The target is a virulence factor domain-containing protein from Pseudomonadota.

Target sequence: MAALTIVSWRGIPAQVIVKQGRKSAKVLLSPRFQHAIDRAAMRAGKGGSEAYMADWQRGAPRECGDDLQAEAEAEAARIEARFDDEALKRLVRQKGLACPA

Starting antibody Fv, with heavy (HC) and light (LC) chains each numbered sequentially: VH: QVQLVQSGAEVKKPGSSVKVSCKASGYSDLLNAIHWVRQAPGQGLEWIGVILEESGETAYNQKFKGRATITADKSTSTAYMELSSLRSEDTAVYYCARGGFDISTLTETEEVWGQGTLVTVSS VL: QIQLTQSPSSLSASVGDRVTITCSASSSVYSVYWYQQKPGKAPKAWIYKTSNLESGVPSRFSGSGSGTDYTLTISSLQPEDFATYYCQQQYDEPHTFGGGTKVEIK

Predicted complex (target, then binder):
């Protein structure tokens, strides 16, 4: 069984990773996600700082199928559809926090 | 494996501007932050600002806000720092420094410094 | 902004001596970074995240500390260790440096 994880900065996803043994597939989300992360980090006063690095996180792994690349691409597509530009703007205004602090 | 090569020394008059370049040699798939730091003769190190290479987002030391402009061209792996309204106290060696972050492993790479660019401001 | 105070500003020591340099922050930081700089050269990253030696740094170097108080220690000073050492915080902007500690041969 393969395992899927999402790497995020606070509440903003950046990459989907699917692993099975020594094999892995990684899908980087479209540039608008990293741009949102960078803007949120700058609003938080954390751009390029150690504190910014500390807020990167790996989500809980989820079991998935054995076609690693296909599983990673499918999840990336679901994330792309769920996080439209307006959703990312809200997260940027909230400094990447999914709920207001 | 990343090496940073900076543009050559410059002599400038007060009131003019200087633009220093910093080119990364070698390949990097990492999230890169490019910092600019200066050192006046016989003095310590002073942080000017940073650019996040992927997005172009910047932050500046308030001391330089309004005079310093940091940019990056991701396609050429080159960052730039421009300082305007130069004064004699801006005479310094200007360094770029690059830190990378691998989001798949959540690890930082070794911070690499350019060789420095001497900027001399004289009337 | 967070100010870093290094102590001493300079010191003279003999080969083989144990040397300790301190870096005190005006408010808590996660860690500090240490740089070695020789005359006419760019600074080199030396210790990252308080205690992790950069590649090629001899094991006689160590770093420790937390909160506001950090140290760099050289257990047995060698001729090639004569340089200026800077601490830096990267927790908050601007990313300030300490004033430097010049280590000279007695």

All structures and binding outcomes here are computed predictions, and none comes from an assay.

## Round 1

HC S104T/LC S31I is predicted to weaken binding relative to the start, which remains our reference. HC Thr104 keeps the backbone hydrogen bond to target Arg58 but trades target Lys26 for Gln15. LC Ser31 hydrogen-bonds to target Glu50, whereas isoleucine can only rest against it. Depriving a carboxylate of its partner is a plausible cost.

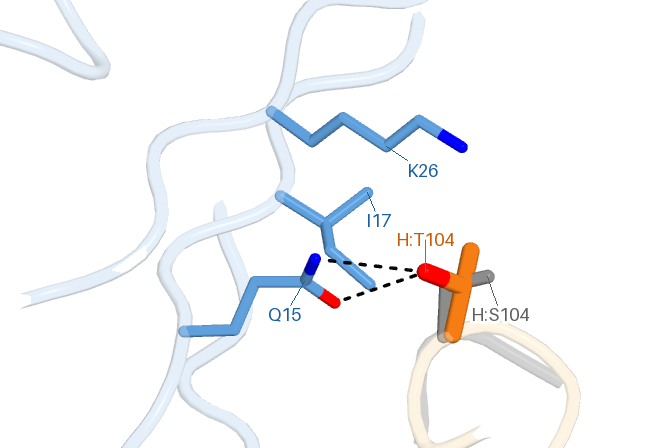
HC S104T near target Gln15, Ile17 and Lys26, with the old side chain gray, the new one orange and target residues blue. Each close-up shows one of several predicted models, with close polar atoms joined by dashes; the text goes by what most predictions agree on, which may be fewer bonds.

## Round 2

With HC L31A/S104D, predicted affinity is much lower. HC Leu31 lies against target Gln34 and Trp56, and alanine gives up both for Tyr52. HC Asp104 gains a salt bridge to target Lys26, but HC Leu106 also leaves target Trp56. Poorer packing around that tryptophan may outweigh the new charge pair.

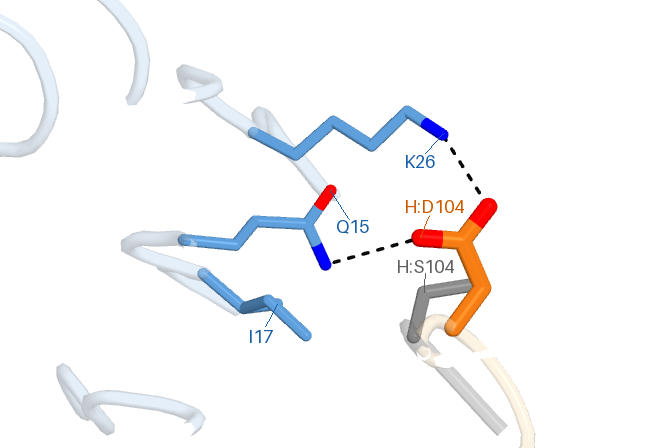
HC S104D beside target Gln15, Ile17 and Lys26.

## Round 3

The HC L52V/LC H95F variant is far less likely to bind, by the model. In the reference, HC Leu52 sits against target Asp38, Met42 and Gly47, and LC His95 against target Ser49. The variant cannot be placed reliably, so contacts cannot tell us whether the shorter valine or the bulkier ring is responsible.

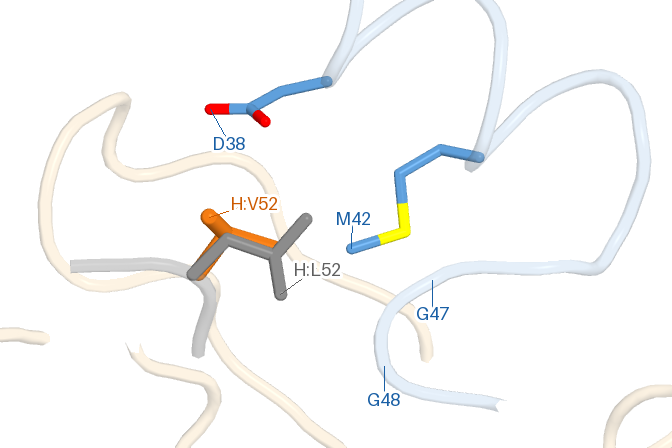
HC L52V with target Asp38, Met42, Gly47 and Gly48.

## Round 4

HC T105N/L106N is predicted to diminish binding sharply. HC Thr105 only grazes target Arg58, but HC Leu106 covers the target strand from Trp56 to Arg58. No dependable complex emerges, though I suspect a polar amide substitutes poorly for that leucine's hydrophobic surface.

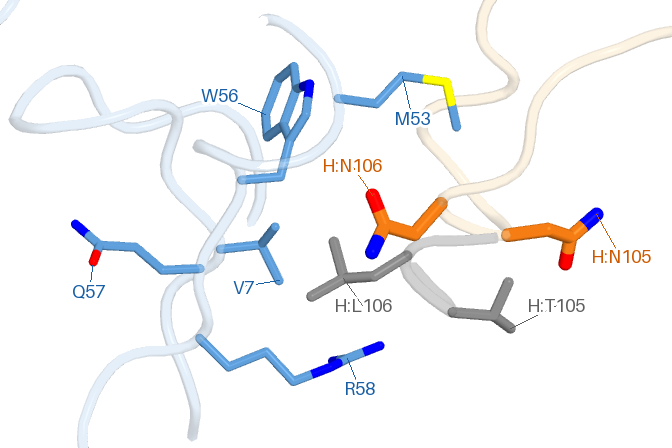
HC T105N/L106N with target Val7, Met53, Trp56, Gln57 and Arg58.

## Round 5

For HC L31V/LC Q90L, predicted affinity decreases steeply. HC Val31 loses target Trp56 and just brushes Gln34 and Tyr52. LC Leu90 preserves the main-chain hydrogen bond to target Glu50, while LC Glu93 loses its bond to target Gly47. Either lost packing or a disturbed LC loop could account for the drop.

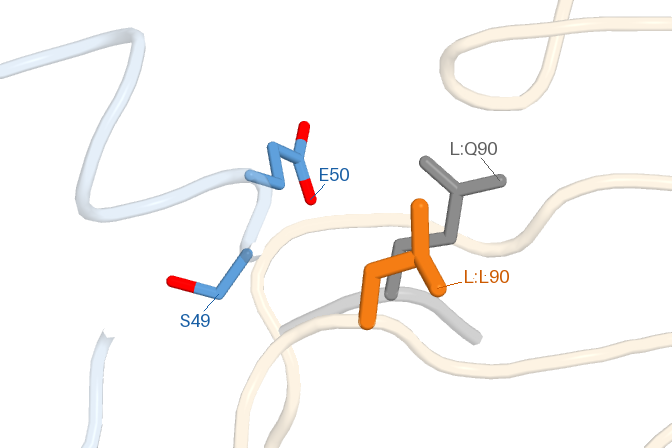
LC Q90L beside target Ser49 and Glu50.

## Round 6

HC E54Y/LC Y91L leaves predicted affinity about the same, and the reference stands. HC Tyr54 stays on target Gln34 and exchanges a backbone hydrogen bond to target His35 for contact with Pro31. LC Leu91 only skims target Ala51, where tyrosine packs properly. These changes may be minor or may offset each other.

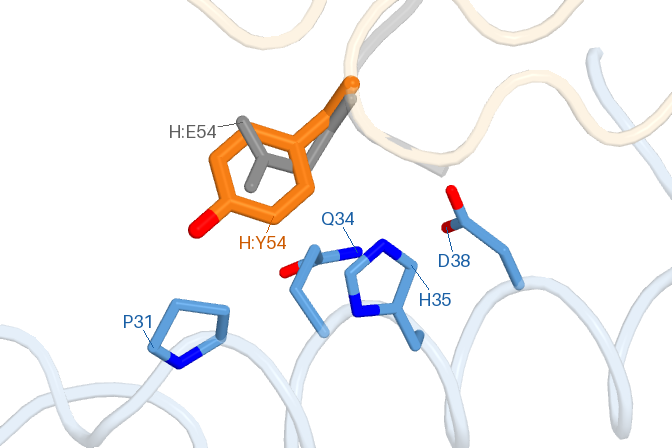
HC E54Y with target Pro31, Gln34, His35 and Asp38.

## Round 7

HC G99V/S104T is predicted to strengthen binding and becomes the reference. HC Gly99 has no stable contact, while valine just reaches target Met53 and may also stiffen the third HC loop. HC Thr104 now hydrogen-bonds to both Gln15 and Lys26 of the target. Threonine is evidently acceptable, which points to LC S31I as the likelier problem in round 1.

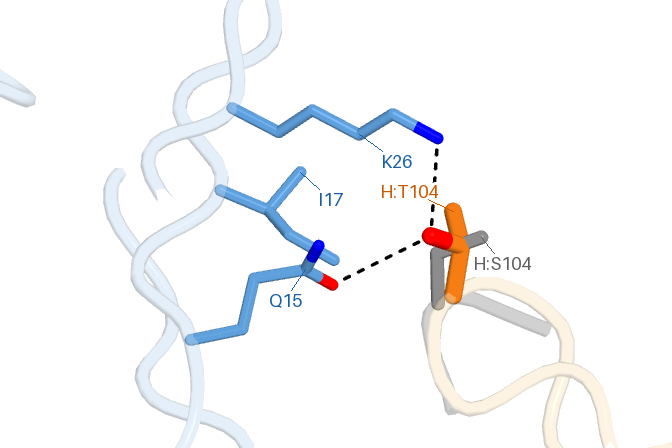
HC S104T facing target Gln15, Ile17 and Lys26.

## Round 8

HC L52V/LC Y30L is predicted to weaken binding greatly. HC Val52 keeps target Asp38 but loses Met42, and LC Leu30 keeps target Glu50 but loses Ala51 and Ala54. Both mutations strip packing from target helices. Two large losses now share HC L52V, suggesting that valine is too short, though it is never tested alone.

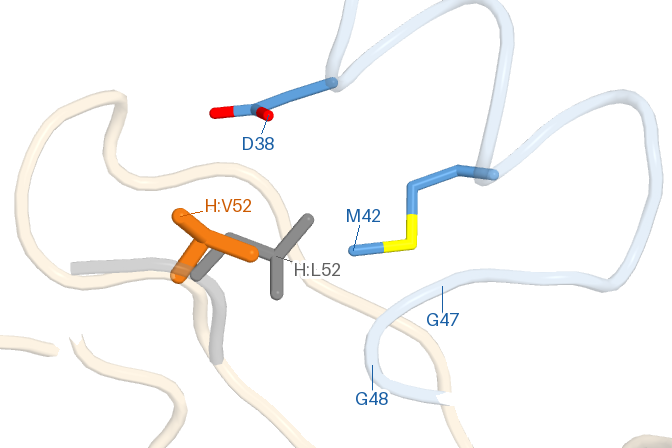
HC L52V near target Asp38, Met42, Gly47 and Gly48.

## Round 9

With HC L52P/E57W, the antibody is far less likely to bind, by the model, and has no trustworthy bound structure. Both original residues contact target Asp38 and Met42, and HC Glu57 forms a salt bridge with target Arg39 in the starting complex. Tryptophan removes that charge, and proline may distort the loop carrying both positions.

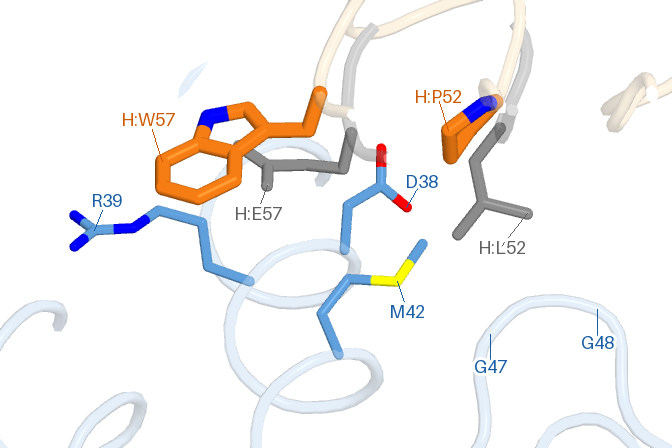
HC L52P/E57W with target Asp38, Arg39, Met42, Gly47 and Gly48.

## Round 10

HC A33I/LC H95L is predicted to boost binding, and both mutations are carried forward. HC Ala33 scarcely reaches target Gly48, but isoleucine settles against target Tyr52 and Met53, and HC Leu52 also picks up that tyrosine. LC Leu95 touches target Ser49 more lightly than histidine does. The enlarged hydrophobic cluster seems the better explanation, although the two mutations are not separated.

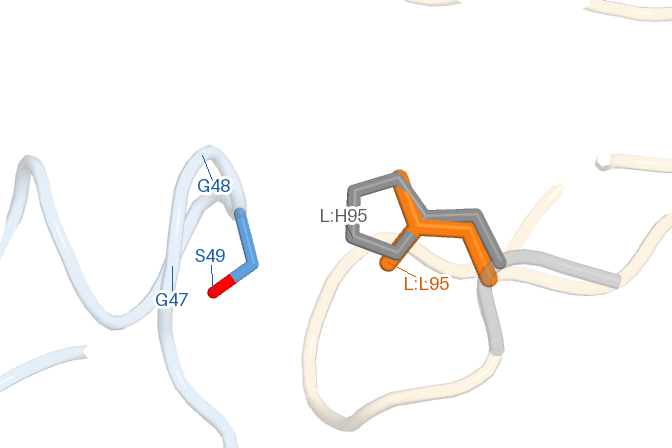
LC H95L beside target Gly47, Gly48 and Ser49.

## Round 11

After HC T104D/T105S, predicted affinity is essentially unchanged, so neither mutation is kept. HC Asp104 retains hydrogen bonds to target Gln15 and Arg58, leaves Ile17 and forms a salt bridge with Lys26. HC Ser105 stays as peripheral as threonine. The charge pair may only repay the cost of desolvating it. This tolerance of aspartate makes HC L31A the stronger suspect in round 2.

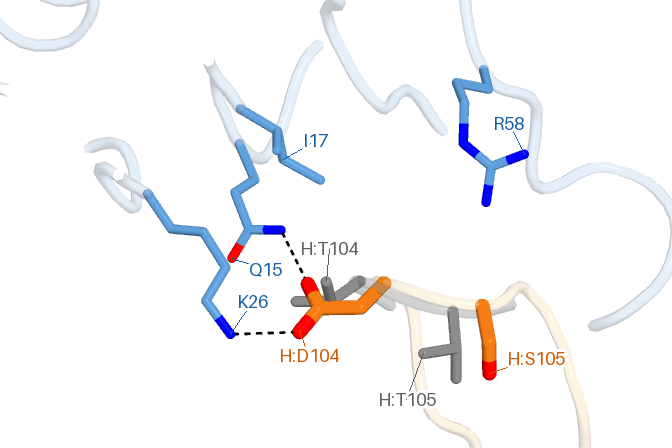
HC T104D/T105S with target Gln15, Ile17, Lys26 and Arg58.

## Round 12

HC L31V/LC E93M makes little difference to predicted binding, and the reference holds. HC Val31 contacts target Tyr52 in place of Gln34 and Trp56. LC Met93 rests on target Gly47 without glutamate's hydrogen bond to its backbone. Since valine is tolerated here, LC Q90L may explain round 5, though the reference has changed since then.

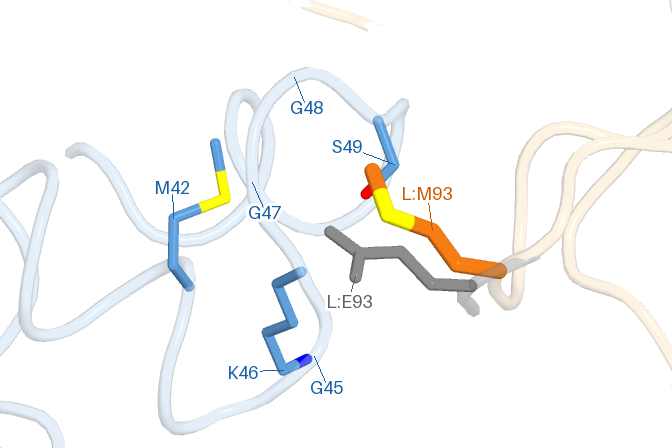
LC E93M with target Met42 and the stretch from Gly45 to Ser49.

## Round 13

The HC H35Y/L52I variant is about as likely to bind as the reference, by the model, and is set aside. HC Tyr35 loses histidine's marginal contact with target Gly48. HC Ile52 keeps all of leucine's target partners, Asp38, Met42 and Tyr52. Isoleucine branches as valine does, so reach probably matters more here than branching.

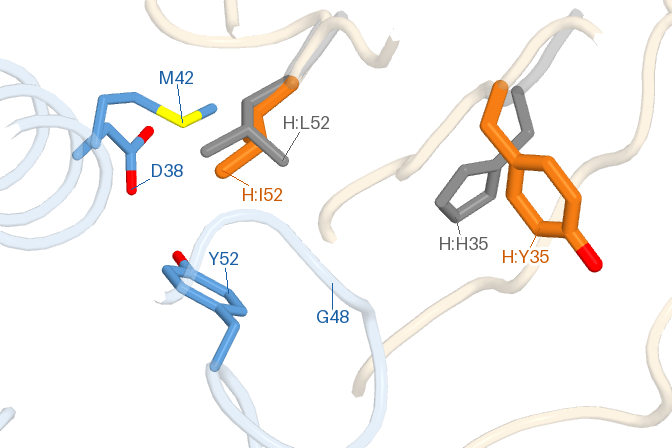
HC H35Y/L52I with target Asp38, Met42, Gly48 and Tyr52.

## Round 14

With HC T104S/LC D92Y, predicted affinity increases, giving a new reference. The restored HC Ser104 leaves target Gln15 and Ile17 to hydrogen-bond with Lys26. LC Asp92 grazes target Gly45, and tyrosine makes no lasting contact at all. Its neighbors gain hydrogen bonds, however: LC Gln90 to target Ser49 through their main chains, and LC Tyr91 to target Lys46. Any benefit from the tyrosine is presumably indirect, through the shape of its loop.

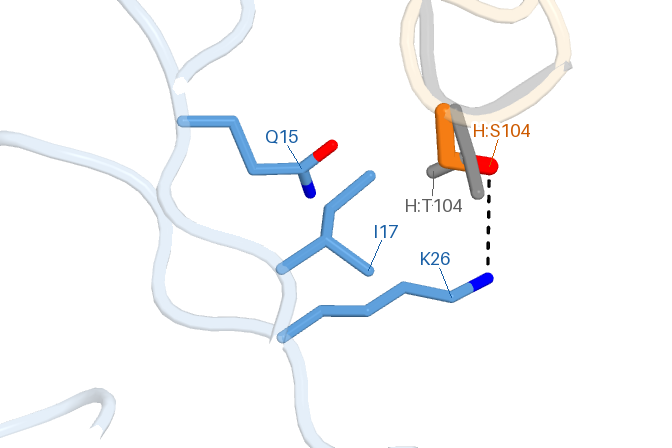
HC T104S near target Gln15, Ile17 and Lys26.

## Round 15

HC V50R/S104W is predicted to diminish binding severely. HC Val50 lies on target Gly47, whereas arginine hydrogen-bonds to that backbone and reaches target Met42, which HC Leu52 and Ala59 both lose. HC Trp104 spreads over target Ile17, Ser24 and Lys26 but forfeits the hydrogen bond to the lysine. Disrupted packing around the methionine and the tryptophan's bulk could both contribute.

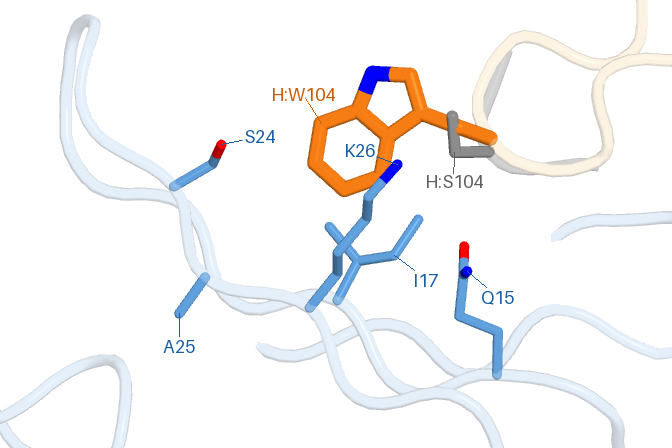
HC S104W with target Gln15, Ile17, Ser24, Ala25 and Lys26.

## Round 16

For HC L31H/S104E, predicted affinity stays roughly level, and the reference is retained. HC His31 replaces leucine's packing on target Gln34 and Trp56 with a hydrogen bond to the glutamine. HC Glu104 touches target Ile17 and swaps serine's hydrogen bond to Lys26 for a salt bridge. Together these look like an even trade.

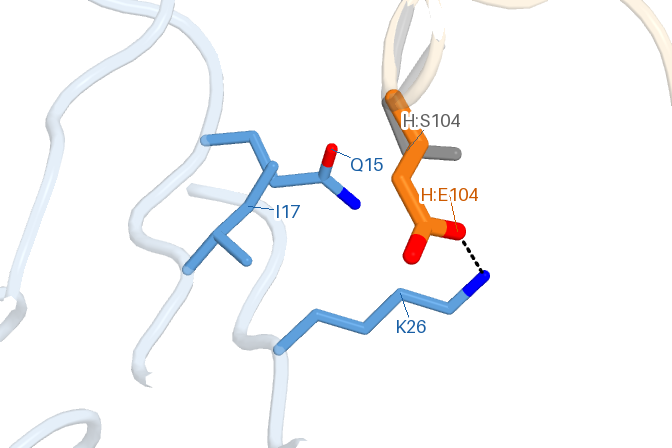
HC S104E beside target Gln15, Ile17 and Lys26.

## Round 17

HC E54Y/S104E is predicted neither to strengthen nor to weaken binding appreciably, and is not adopted. HC Tyr54 leans on target Gln34 just as glutamate does, and HC Glu104 again pairs with target Lys26. Taken with round 6, this suggests that HC position 54 does not need its charge.

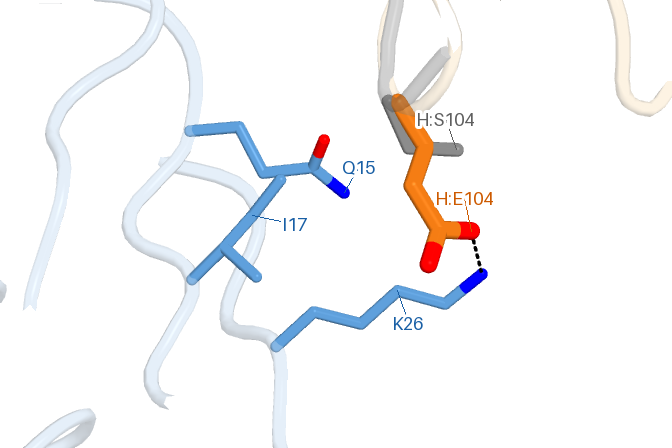
HC S104E with target Gln15, Ile17 and Lys26.

## Round 18

With HC S104D/LC E93R, predicted affinity is lower. HC Asp104 makes its familiar salt bridge to target Lys26. LC Arg93 bonds to the target backbone at Met42 and Gly45 instead of Gly47, and target Ser49 loses its hydrogen bonds to HC His35 and LC Gln90. Aspartate is tolerated in round 11, so the charge reversal more likely does the damage, perhaps by shifting the fit against this glycine-rich target loop.

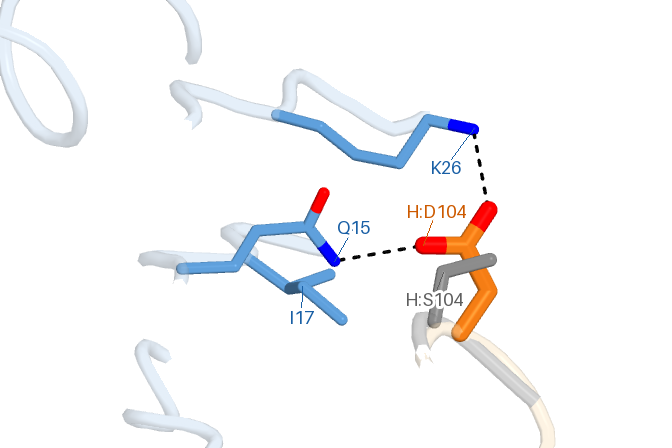
HC S104D near target Gln15, Ile17 and Lys26.

## What the target wants

The best design is the round 14 reference, carrying HC A33I/G99V and LC D92Y/H95L. Its predicted affinity is much higher than the start's, and its interface is modelled with confidence.

Final sequence: VH: QVQLVQSGAEVKKPGSSVKVSCKASGYSDLLNIIHWVRQAPGQGLEWIGVILEESGETAYNQKFKGRATITADKSTSTAYMELSSLRSEDTAVYYCARVGFDISTLTETEEVWGQGTLVTVSS VL: QIQLTQSPSSLSASVGDRVTITCSASSSVYSVYWYQQKPGKAPKAWIYKTSNLESGVPSRFSGSGSGTDYTLTISSLQPEDFATYYCQQQYYEPLTFGGGTKVEIK

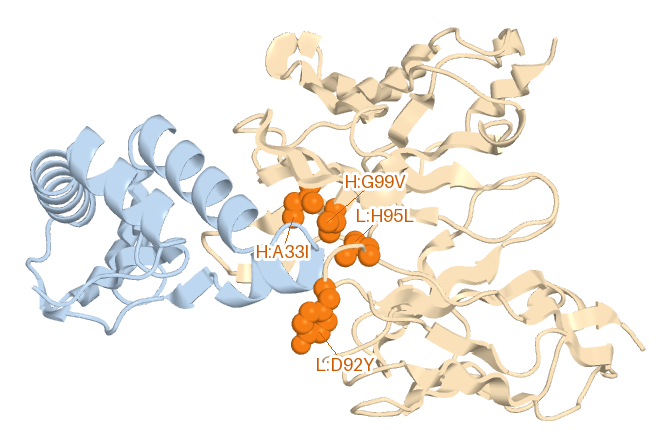
The final complex, with the target pale blue, the binder pale orange and side chains that differ from the start as orange spheres.

The predictions favor hydrophobic coverage of target Met42, Tyr52, Met53 and Trp56. That means leucine or isoleucine at HC 52, with HC Ile33, Val99 and Leu106, alongside the unvaried HC Phe101 and Ile103. HC 31 accepts leucine and, in later references, valine or histidine.

Around this core, they favor polar partners: HC Ser55 for target Asp38, LC Ser31 for target Glu50, and the LC Gln90 main chain for target Ser49 and Glu50. HC 104 bonds to target Arg58 through the backbone and accepts serine, threonine, aspartate or glutamate, with no evident reward for a salt bridge. LC 93 accepts glutamate or methionine.

The predictions argue against shortening HC 52, against alanine at HC 31 or asparagine at HC 106, and against arginine at HC 50 or LC 93. Tryptophan at HC 57 or 104 and aliphatic replacements at LC 30, 31 or 90 also look risky. Because the mutations all come in pairs, each of these preferences remains an inference.